# Antibody Fv variants against an NlpC/P60 domain

The surface covered by the modelled antibody consisted mainly of loops and a neighbouring helical stretch, with arginines and lysines lying beside aromatic and other nonpolar side chains. It belonged to an NlpC/P60 domain-containing protein from Pseudomonadota.

Target sequence: MRSSILAIFLSLSCLATAPCQADQVAEDFHTVRQQLADEPSLLERTGESAEKAAERALAFIGIRYRRGGSSPETGFDCSGLVNHVFKSVGTVLPRTAREMSHRGETVHKDELQPGDLVFFNTMRRAFSHVGIYLGNQQFVHAPASGGKVRIDDLREKYWGKRYNGARRIDGI

Starting Fv: VH: QVQLQESGAGLVKPSETLSLTCGVAGGSISDYSWSWIRQPPGKGLEWIGEIRDDGITNYNPSLKSRVTISVDTSKSQFSLKLSSVTAADTAVYYCARNYYYKGFATGLAYWGQGTLVTVSS VL: DIQMTQSPSILSASVGDRVTITCRASQSNVLDTAWYQQKPGKAPTLVIYDDSNLQSGVPSRFSGTESGTEFTLTISSLQPDDFATYYCQQDGIGTLTFGQGTKLEIK

A model of the two together, with the target as the first chain:
């Protein structure tokens, strides 16, 4: 992540009797990072929010794809997932993948970081699909009708051929 | 289980608008992309265009100025209008839907049986 | 626009033959390809999607391969049901394009 000052870490708060949730995982990471650094600048907190959004997206794996969907209760389409997750960390994004493709800073593929938005041509139009980069060539997304929120790999032929670039949403 | 069927006038006069409807049964029209393809007698296949599940259209550049594709979700139908037709527009017209492999659209797996439209005075 | 040049236009072969139909794209930005079989008076049917995957119900004697801008449909041992016209199709940004077709005839 952009803040390189960071880290002390606690093991998972999901001990014997407590349920594991995405909010708990995100809070554990946040707590450790805050303890090793002075209060970060507003800009650094915004960058950490994008990384938190990536972590929170993992909680929605298995939620059904639904065209126009914007919540875990109704299901998600690709930009609905991204919009929902970023809203939960205080960042308001446009509702469509195309509009999202104009936000933030362009990121070269070899400089991807967790929380970056990755875009694809899946419907014969550039920037027709969006996911959230997780690191290690992986991204989380709501793929299409009949599918569920899942992790896919940029090295897979299908996604590699359709890759349209990336955007970094850093407190803007 | 999805079934597609073209309908519309089989004879259209030159300079008028060709209008076809594709009825969709056995699946939600809102969840998929839908294409129109034509084939002049004795000739190859020509993609006319598509309408996506989000309502965005893509058209063959050679036909784009004359083509409108639309969807009516309440009737489970999508349609083709081709304006200013000539004898060159005489063809069998097909509607089709993409195959979805692991949730992603690829090849045209589901086709209607086709309907001949003749442009003649 | 991506043009797909299909060869040969007409292919004469006998039952039991191995046949190959080739399709070449004019550009390297093809996202995937598909192959269709069409019998007279009938709608096309999907044979191969995403370059090399067999559609459900298609016999295993059909196969597709891809190398750069060249796409190939192979039928390893022709059967009587395989005599038809074959079309390749590319999927690219904003367009779908078919090859001009290959008529596979009994020799």
């Amino acid at each position: 992540m952009r803040s390189s000052i960071l880290a002390i870490f606690l093991s998972l708060s999901c001990l014997a009797t407590a349920p594991c949730q995405a909010d708990q995982v995100a809070e554990d990471f946040h707590t450790v990072r805050q303890q090793l650094a002075d209060e970060p600048s507003l800009l650094e907190r915004t960058g950490e929010s994008a990384e938190k959004a990536a972590e929170r997206a993992l909680a929605f794996i298995g939620i059904r794809y639904r065209r126009g969907g914007s919540s875990p209760e109704t299901g998600f389409d690709c930009s609905g997932l991204v919009n929902h997750v970023f809203k939960s960390v205080g960042t308001v994004l446009p509702r469509t993948a195309r509009e999202m493709s104009h936000r933030g800073e362009t990121v070269h593929k070899d400089e991807l970081q967790p929380g970056d938005l990755v875009f694809f041509n899946t419907m014969r139009r550039a920037f027709s699909h969006v996911g959230i980069y997780l690191g290690n060539q992986q991204f989380v997304h709501a793929p299409a009708s009949g599918g569920k929120v899942r992790i896919d790999d940029l090295r897979e032929k299908y996604w590699g051929k359709r890759y349209n670039g990336a955007r970094r949403i850093d407190g803007i | 289980q999805v079934q597609l069927q073209e309908s519309g006038a089989g004879l259209v006069k030159p300079s008028e608008t060709l209008s076809l409807t594709c009825g969709v049964a056995g699946g939600s029209i809102s969840d998929y992309s839908w294409s129109w393809i034509r084939q002049p007698p004795g000739k190859g296949l020509e993609w006319i265009g598509e309408i996506r599940d989000d309502g965005i259209t893509n058209y063959n550049p050679s036909l784009k100025s004359r083509v409108t594709i639309s969807v009516d979700t309440s009737k489970s139908q999508f349609s083709l209008k081709l304006s200013s037709v000539t004898a060159a527009d005489t063809a069998v017209y097909y509607c089709a839907r993409n195959y979805y492999y692991k949730g992603f659209a690829t090849g045209l797996a589901y086709w209607g049986q086709g309907t001949l439209v003749t442009v003649s005075s | 626009d991506i043009q797909m040049t299909q060869s040969p236009s007409i292919l004469s072969a006998s039952v039991g033959d191995r046949v190959t139909i080739t399709c070449r794209a004019s550009q390297s930005n093809v996202l995937d390809t598909a192959w269709y079989q069409q019998k007279p008076g009938k709608a096309p049917t999907l044979v191969i999607y995403d370059d090399s995957n067999l559609q459900s119900g298609v016999p295993s004697r059909f196969s597709g391969t891809e190398s750069g801008t060249e796409f190939t449909l192979t039928i390893s041992s022709l059967q009587p049901d395989d005599f038809a016209t074959y079309y390749c199709q590319q999927d690219g940004i904003g367009t779908l394009t078919f090859g001009q077709g290959t008529k596979l005839e009994i020799k």

All structures and binding outcomes were computed, not measured. Binder residues carry the label VH or VL, and unlabelled residues belong to the target. Numbering runs sequentially along each chain. Each variant was built on the current lead, initially the starting Fv, and compared with it.

## VH A105L / VL L31R

VH A105 in CDR-H3 and VL L31 in CDR-L1 had no assignable contacts, because the starting Fv could not be placed reliably on the target. The double mutant was predicted to bind more loosely. Its placement was also uncertain, leaving the loss unexplained.

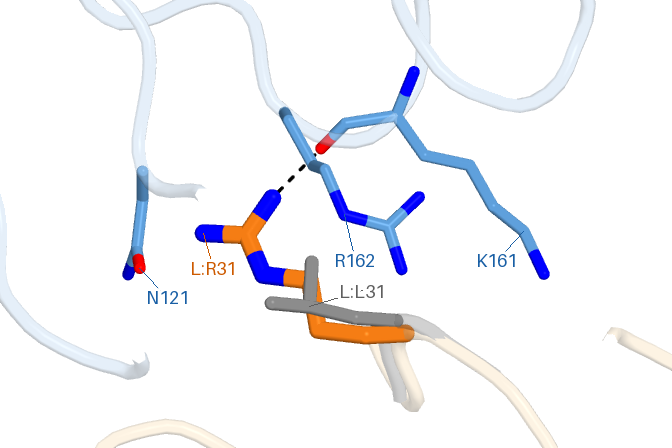
VL L31R near N121, K161 and R162, with the old side chain gray, the new one orange and target residues blue. Each close-up shows one of several predicted models, with close polar atoms joined by dashes; the description keeps to bonds found in a majority of the models.

## VH K102Y

Tyrosine replaced a CDR-H3 lysine whose partners were unknown. In predicted binding, the variant was about on par with the current lead. It still lacked a dependable binding mode and was not kept.

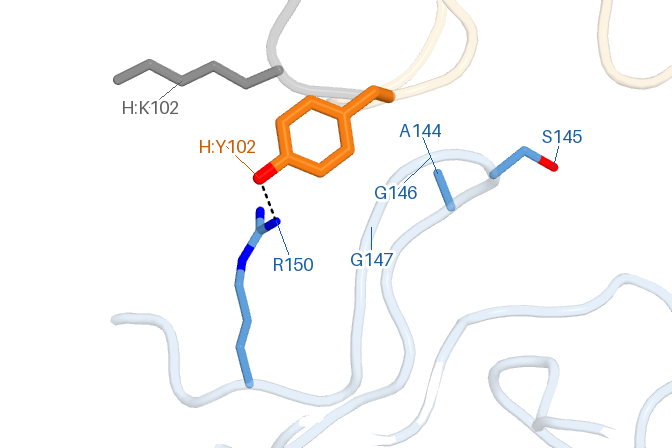
VH K102Y near A144, S145 and R150, with the old binder laid onto the new pose.

## VH D53K

This mutation reversed a charge in CDR-H2, at a position with no established contacts. It was predicted to lower affinity. Repulsion from the basic target surface was plausible, but no trustworthy structure was available to support that.

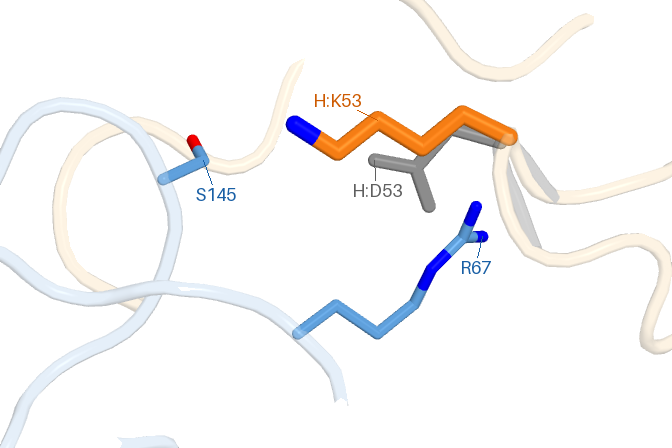
VH D53K near R67 and S145, with the old binder superposed on the new pose.

## VH N58K / VL V30W

Neither VH N58 in CDR-H2 nor VL V30 in CDR-L1 had known partners. With charge added at one and bulk at the other, computed binding deteriorated. The complex remained too uncertain to show why.

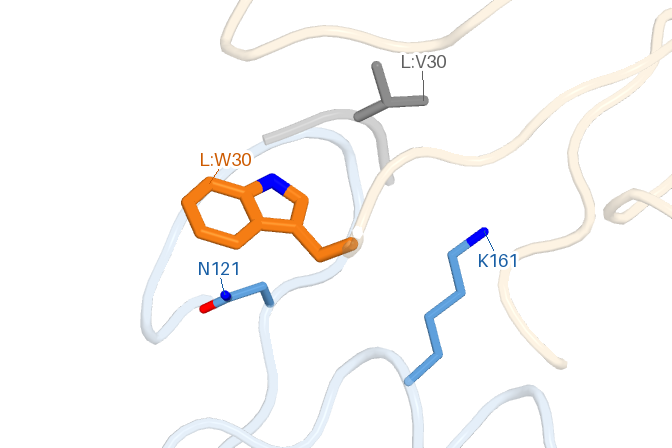
VL V30W near N121 and K161, with the old binder superposed on the new pose.

## VH R52H/A105P

An arginine in CDR-H2 and an alanine in CDR-H3, both without assignable contacts, were replaced together. The prediction placed this variant above the current lead, and both mutations were carried forward.

The Fv now adopted a well-defined pose. VH H52 lay against M123 and hydrogen-bonded to its backbone, while VH P105 grazed T122, M123 and Y158. Removing a positive charge near a basic loop may have helped, as may stiffening CDR-H3 with proline, but neither mutation was tested alone.

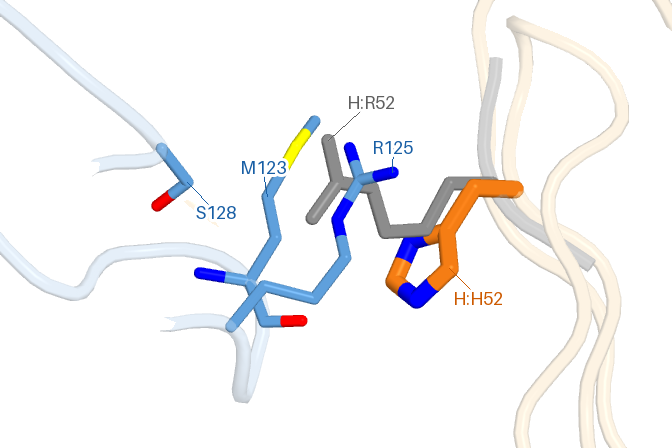
VH R52H beside M123, R125 and S128.

## VH H52Q / VL Q55A

VH H52 held M123, whereas VL Q55 in CDR-L2 had no consistent target contact. The pair was modelled as roughly binding-neutral and was not kept. VH Q52 preserved the M123 contacts and added packing and a hydrogen bond with R125, suggesting that another neutral hydrogen-bonding side chain could fill this role.

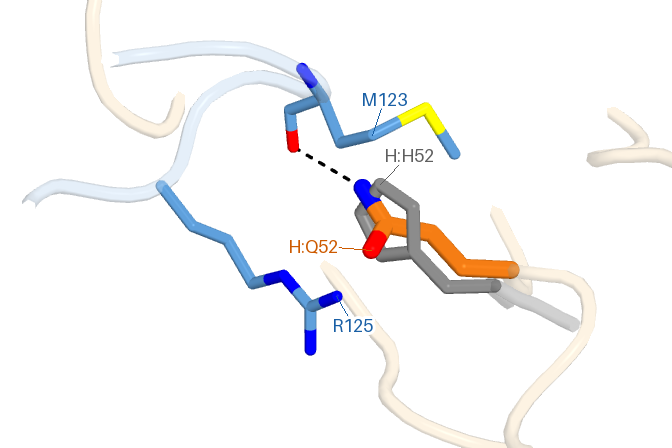
VH H52Q beside M123 and R125.

## VH F104W / VL L96W

VH F104 in CDR-H3 nestled among T122, H129, H141, P143, A144, Y158 and W159, and VL L96 in CDR-L3 rested on R124. The variant was predicted to bind far more loosely. It could no longer be placed reliably, perhaps because one or both tryptophans were too large for these sites.

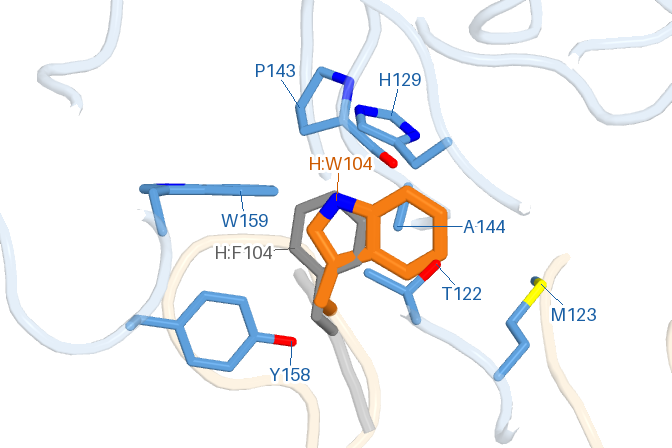
VH F104W with T122, H129, P143, Y158 and W159.

## VL D32K/D91N

VL D32 in CDR-L1 formed a salt bridge with R162, and VL D91 in CDR-L3 formed one with R124 while packing against it. Expected binding was far inferior to that of the current lead. The defined pose disappeared. Removing two acids and putting a lysine near R162 probably spoiled the charge match, although the individual effects could not be separated.

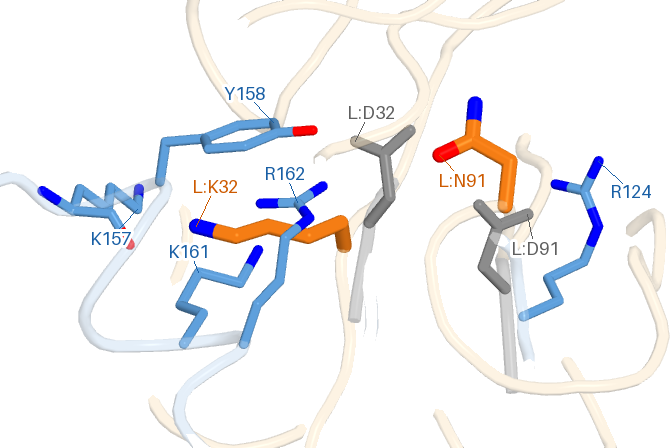
VL D32K/D91N near R124, K161 and R162, with the variant laid onto the earlier design's pose.

## VH D31E

VH D31 in CDR-H1 packed against S145. Lengthening it to glutamate was predicted to preserve affinity, and the current lead stayed unchanged. VH E31 only brushed S145, so close packing there appeared to matter little.

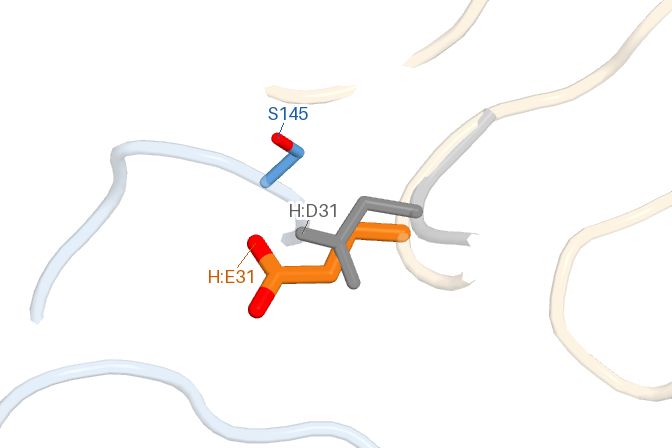
VH D31E beside S145.

## VH H52Y

VH H52 contacted M123 through packing and a hydrogen bond to its backbone. With tyrosine, computed binding held steady, and histidine was retained. VH Y52 made both contacts too. Histidine, glutamine and tyrosine all offered this hydrogen bond without arginine's fixed charge, which may explain their similar results.

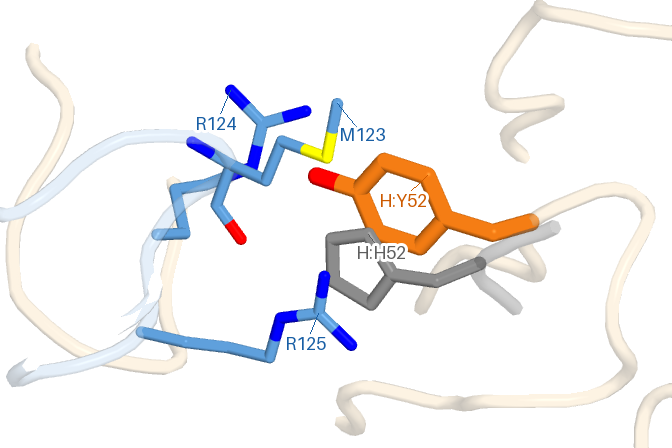
VH H52Y beside M123, R124 and R125.

## VH N58L

VH N58 in CDR-H2 made only glancing contact with M123, R124 and R125. Modelling placed the leucine variant far above the current lead, which it replaced.

VH L58 packed against R124 and R125, and VH H52 also settled against R125. Arginine has a nonpolar stalk beneath its charged tip, and leucine probably covered this surface better than the polar asparagine had.

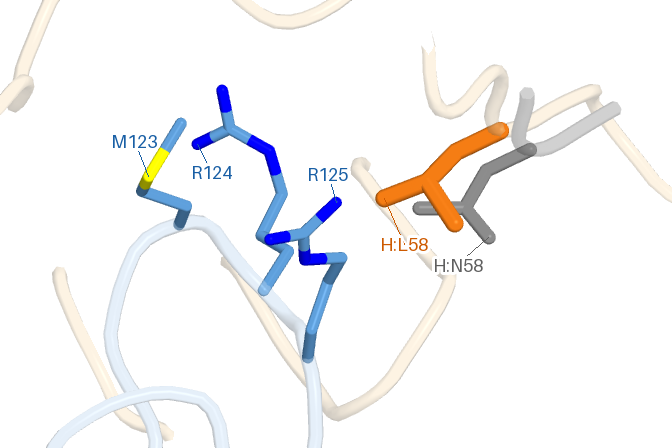
VH N58L beside M123, R124 and R125.

## VL S52Y/Q89W

VL S52 in CDR-L2 hydrogen-bonded to K157, and VL Q89 in CDR-L3 scarcely reached R124. Together the mutations were predicted to hinder binding.

The new rings packed on K157 and R124 respectively, but the serine's hydrogen bond was gone and VH L58 lost its packing on both arginines. The added bulk may have displaced better contacts than it supplied.

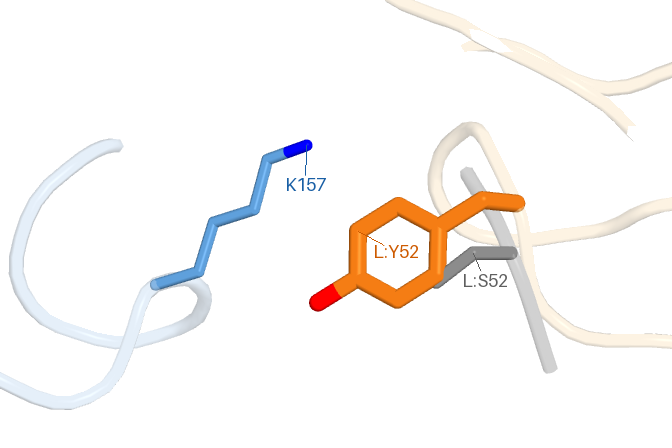
VL S52Y beside K157.

## VH K102Y / VL D91S

VH K102 had a salt bridge with E156 and a backbone hydrogen bond to R150, while VL D91 paired with R124. Predicted binding became tighter, and both mutations were carried forward.

VH Y102 hydrogen-bonded to E156 and lay against Y158 and W159, with VH Y101 joining it on Y158. VL S91 still engaged R124 through packing and a hydrogen bond. The enlarged aromatic cluster plausibly outweighed the lost salt bridges. However, VH K102Y alone had made little difference in the starting Fv, so the gain could only be assigned to the pair.

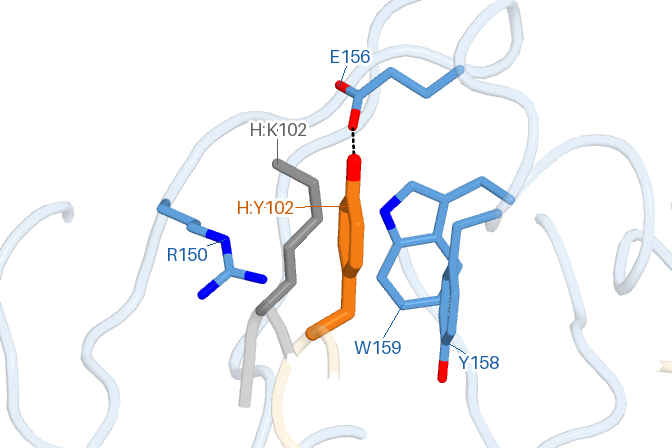
VH K102Y with R150, E156, Y158 and W159.

## VH E50D/F104G

VH E50 in CDR-H2 formed a salt bridge with R124, and VH F104 filled the pocket lined by H129, Y158, W159 and their neighbours. In modelled binding, the variant was far inferior to the current lead.

VH D50 kept the salt bridge, but VH G104 only skimmed Y158. The pose shifted, and VH H52 lost its hydrogen bonds to M123 and R125. The emptied pocket was the likelier cause, though it was not isolated.

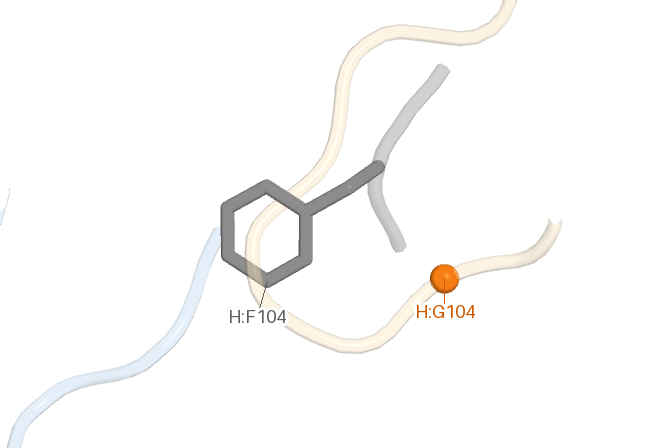
VH F104G, with the old binder laid onto the new pose.

## VH D53W/F104Y

VH D53 lightly touched R67, while VH F104 occupied its pocket. The combination was predicted to leave affinity about the same and was not adopted.

VH W53 packed on R67. VH Y104 stayed in the pocket and hydrogen-bonded to H129, but no longer packed on P143, Y158 or W159. Gains and losses may have cancelled.

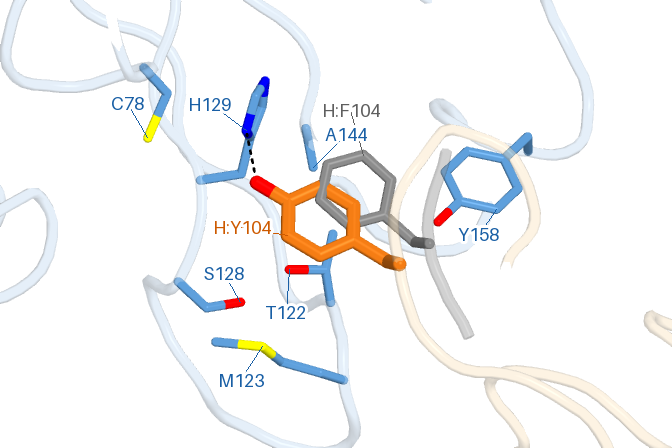
VH F104Y with T122, M123, H129, A144 and Y158.

## VH D54G

VH D54 in CDR-H2 formed a salt bridge with R125. Without its side chain, computed binding deteriorated. VH G54 merely grazed R67, and VH H52 lost its hold on R125 and its hydrogen bond to M123. The aspartate probably helped organize these neighbouring contacts as well as supplying charge.

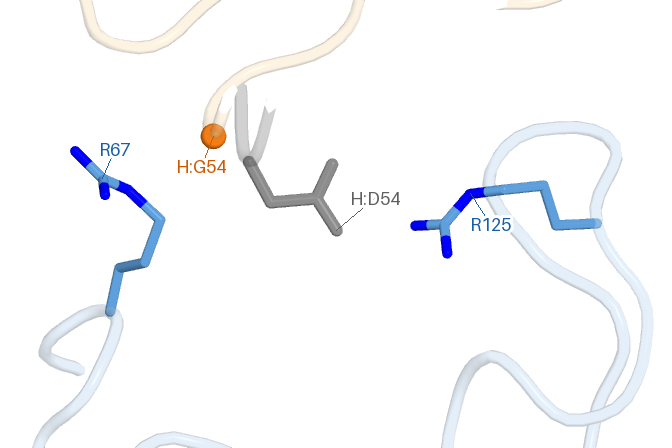
VH D54G with R67 and R125.

## The best-ranked design

The best design carried VH R52H/N58L/K102Y/A105P and VL D91S. Its interface was modelled with confidence, and its predicted binding was far better than that of the starting Fv.

Final Fv: VH: QVQLQESGAGLVKPSETLSLTCGVAGGSISDYSWSWIRQPPGKGLEWIGEIHDDGITLYNPSLKSRVTISVDTSKSQFSLKLSSVTAADTAVYYCARNYYYYGFPTGLAYWGQGTLVTVSS VL: DIQMTQSPSILSASVGDRVTITCRASQSNVLDTAWYQQKPGKAPTLVIYDDSNLQSGVPSRFSGTESGTEFTLTISSLQPDDFATYYCQQSGIGTLTFGQGTKLEIK

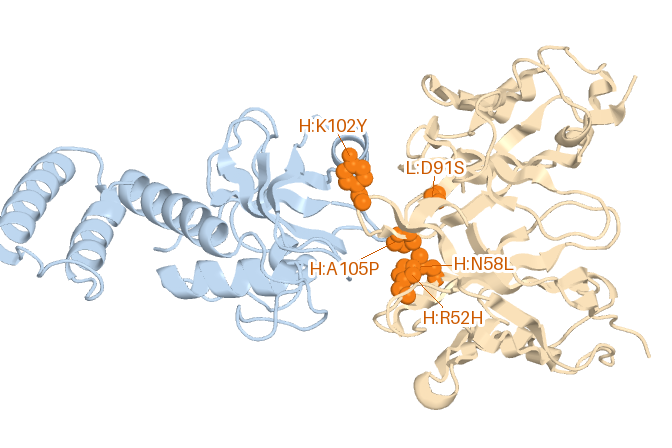
The final complex, with the target pale blue, the binder pale orange and side chains that differ from the start as orange spheres.

## What the predictions favored

The predictions favored acids facing the target's basic residues. VH E50 and VH D54 paired with R124 and R125, while VL D32, VL D50, VL D51 and framework residue VL E66 met the patch formed by K157, K161 and R162.

Along the M123–R125 loop, they also favored nonpolar packing, most clearly from leucine at VH 58, alongside VH I56, VH P105 and VL L96. A neutral hydrogen-bonding side chain suited VH 52, and serine sufficed at VL 91 in the company of VH Y102. Around Y158 and W159, the preferred arrangement was aromatic, with tyrosines at VH 101 and VH 102 and phenylalanine at VH 104, where tyrosine appeared tolerable.

The models argued against removing VH D54. Largely from paired mutations, they also disfavored adding positive charge, putting glycine or tryptophan at VH 104, and crowding R124 with tryptophan.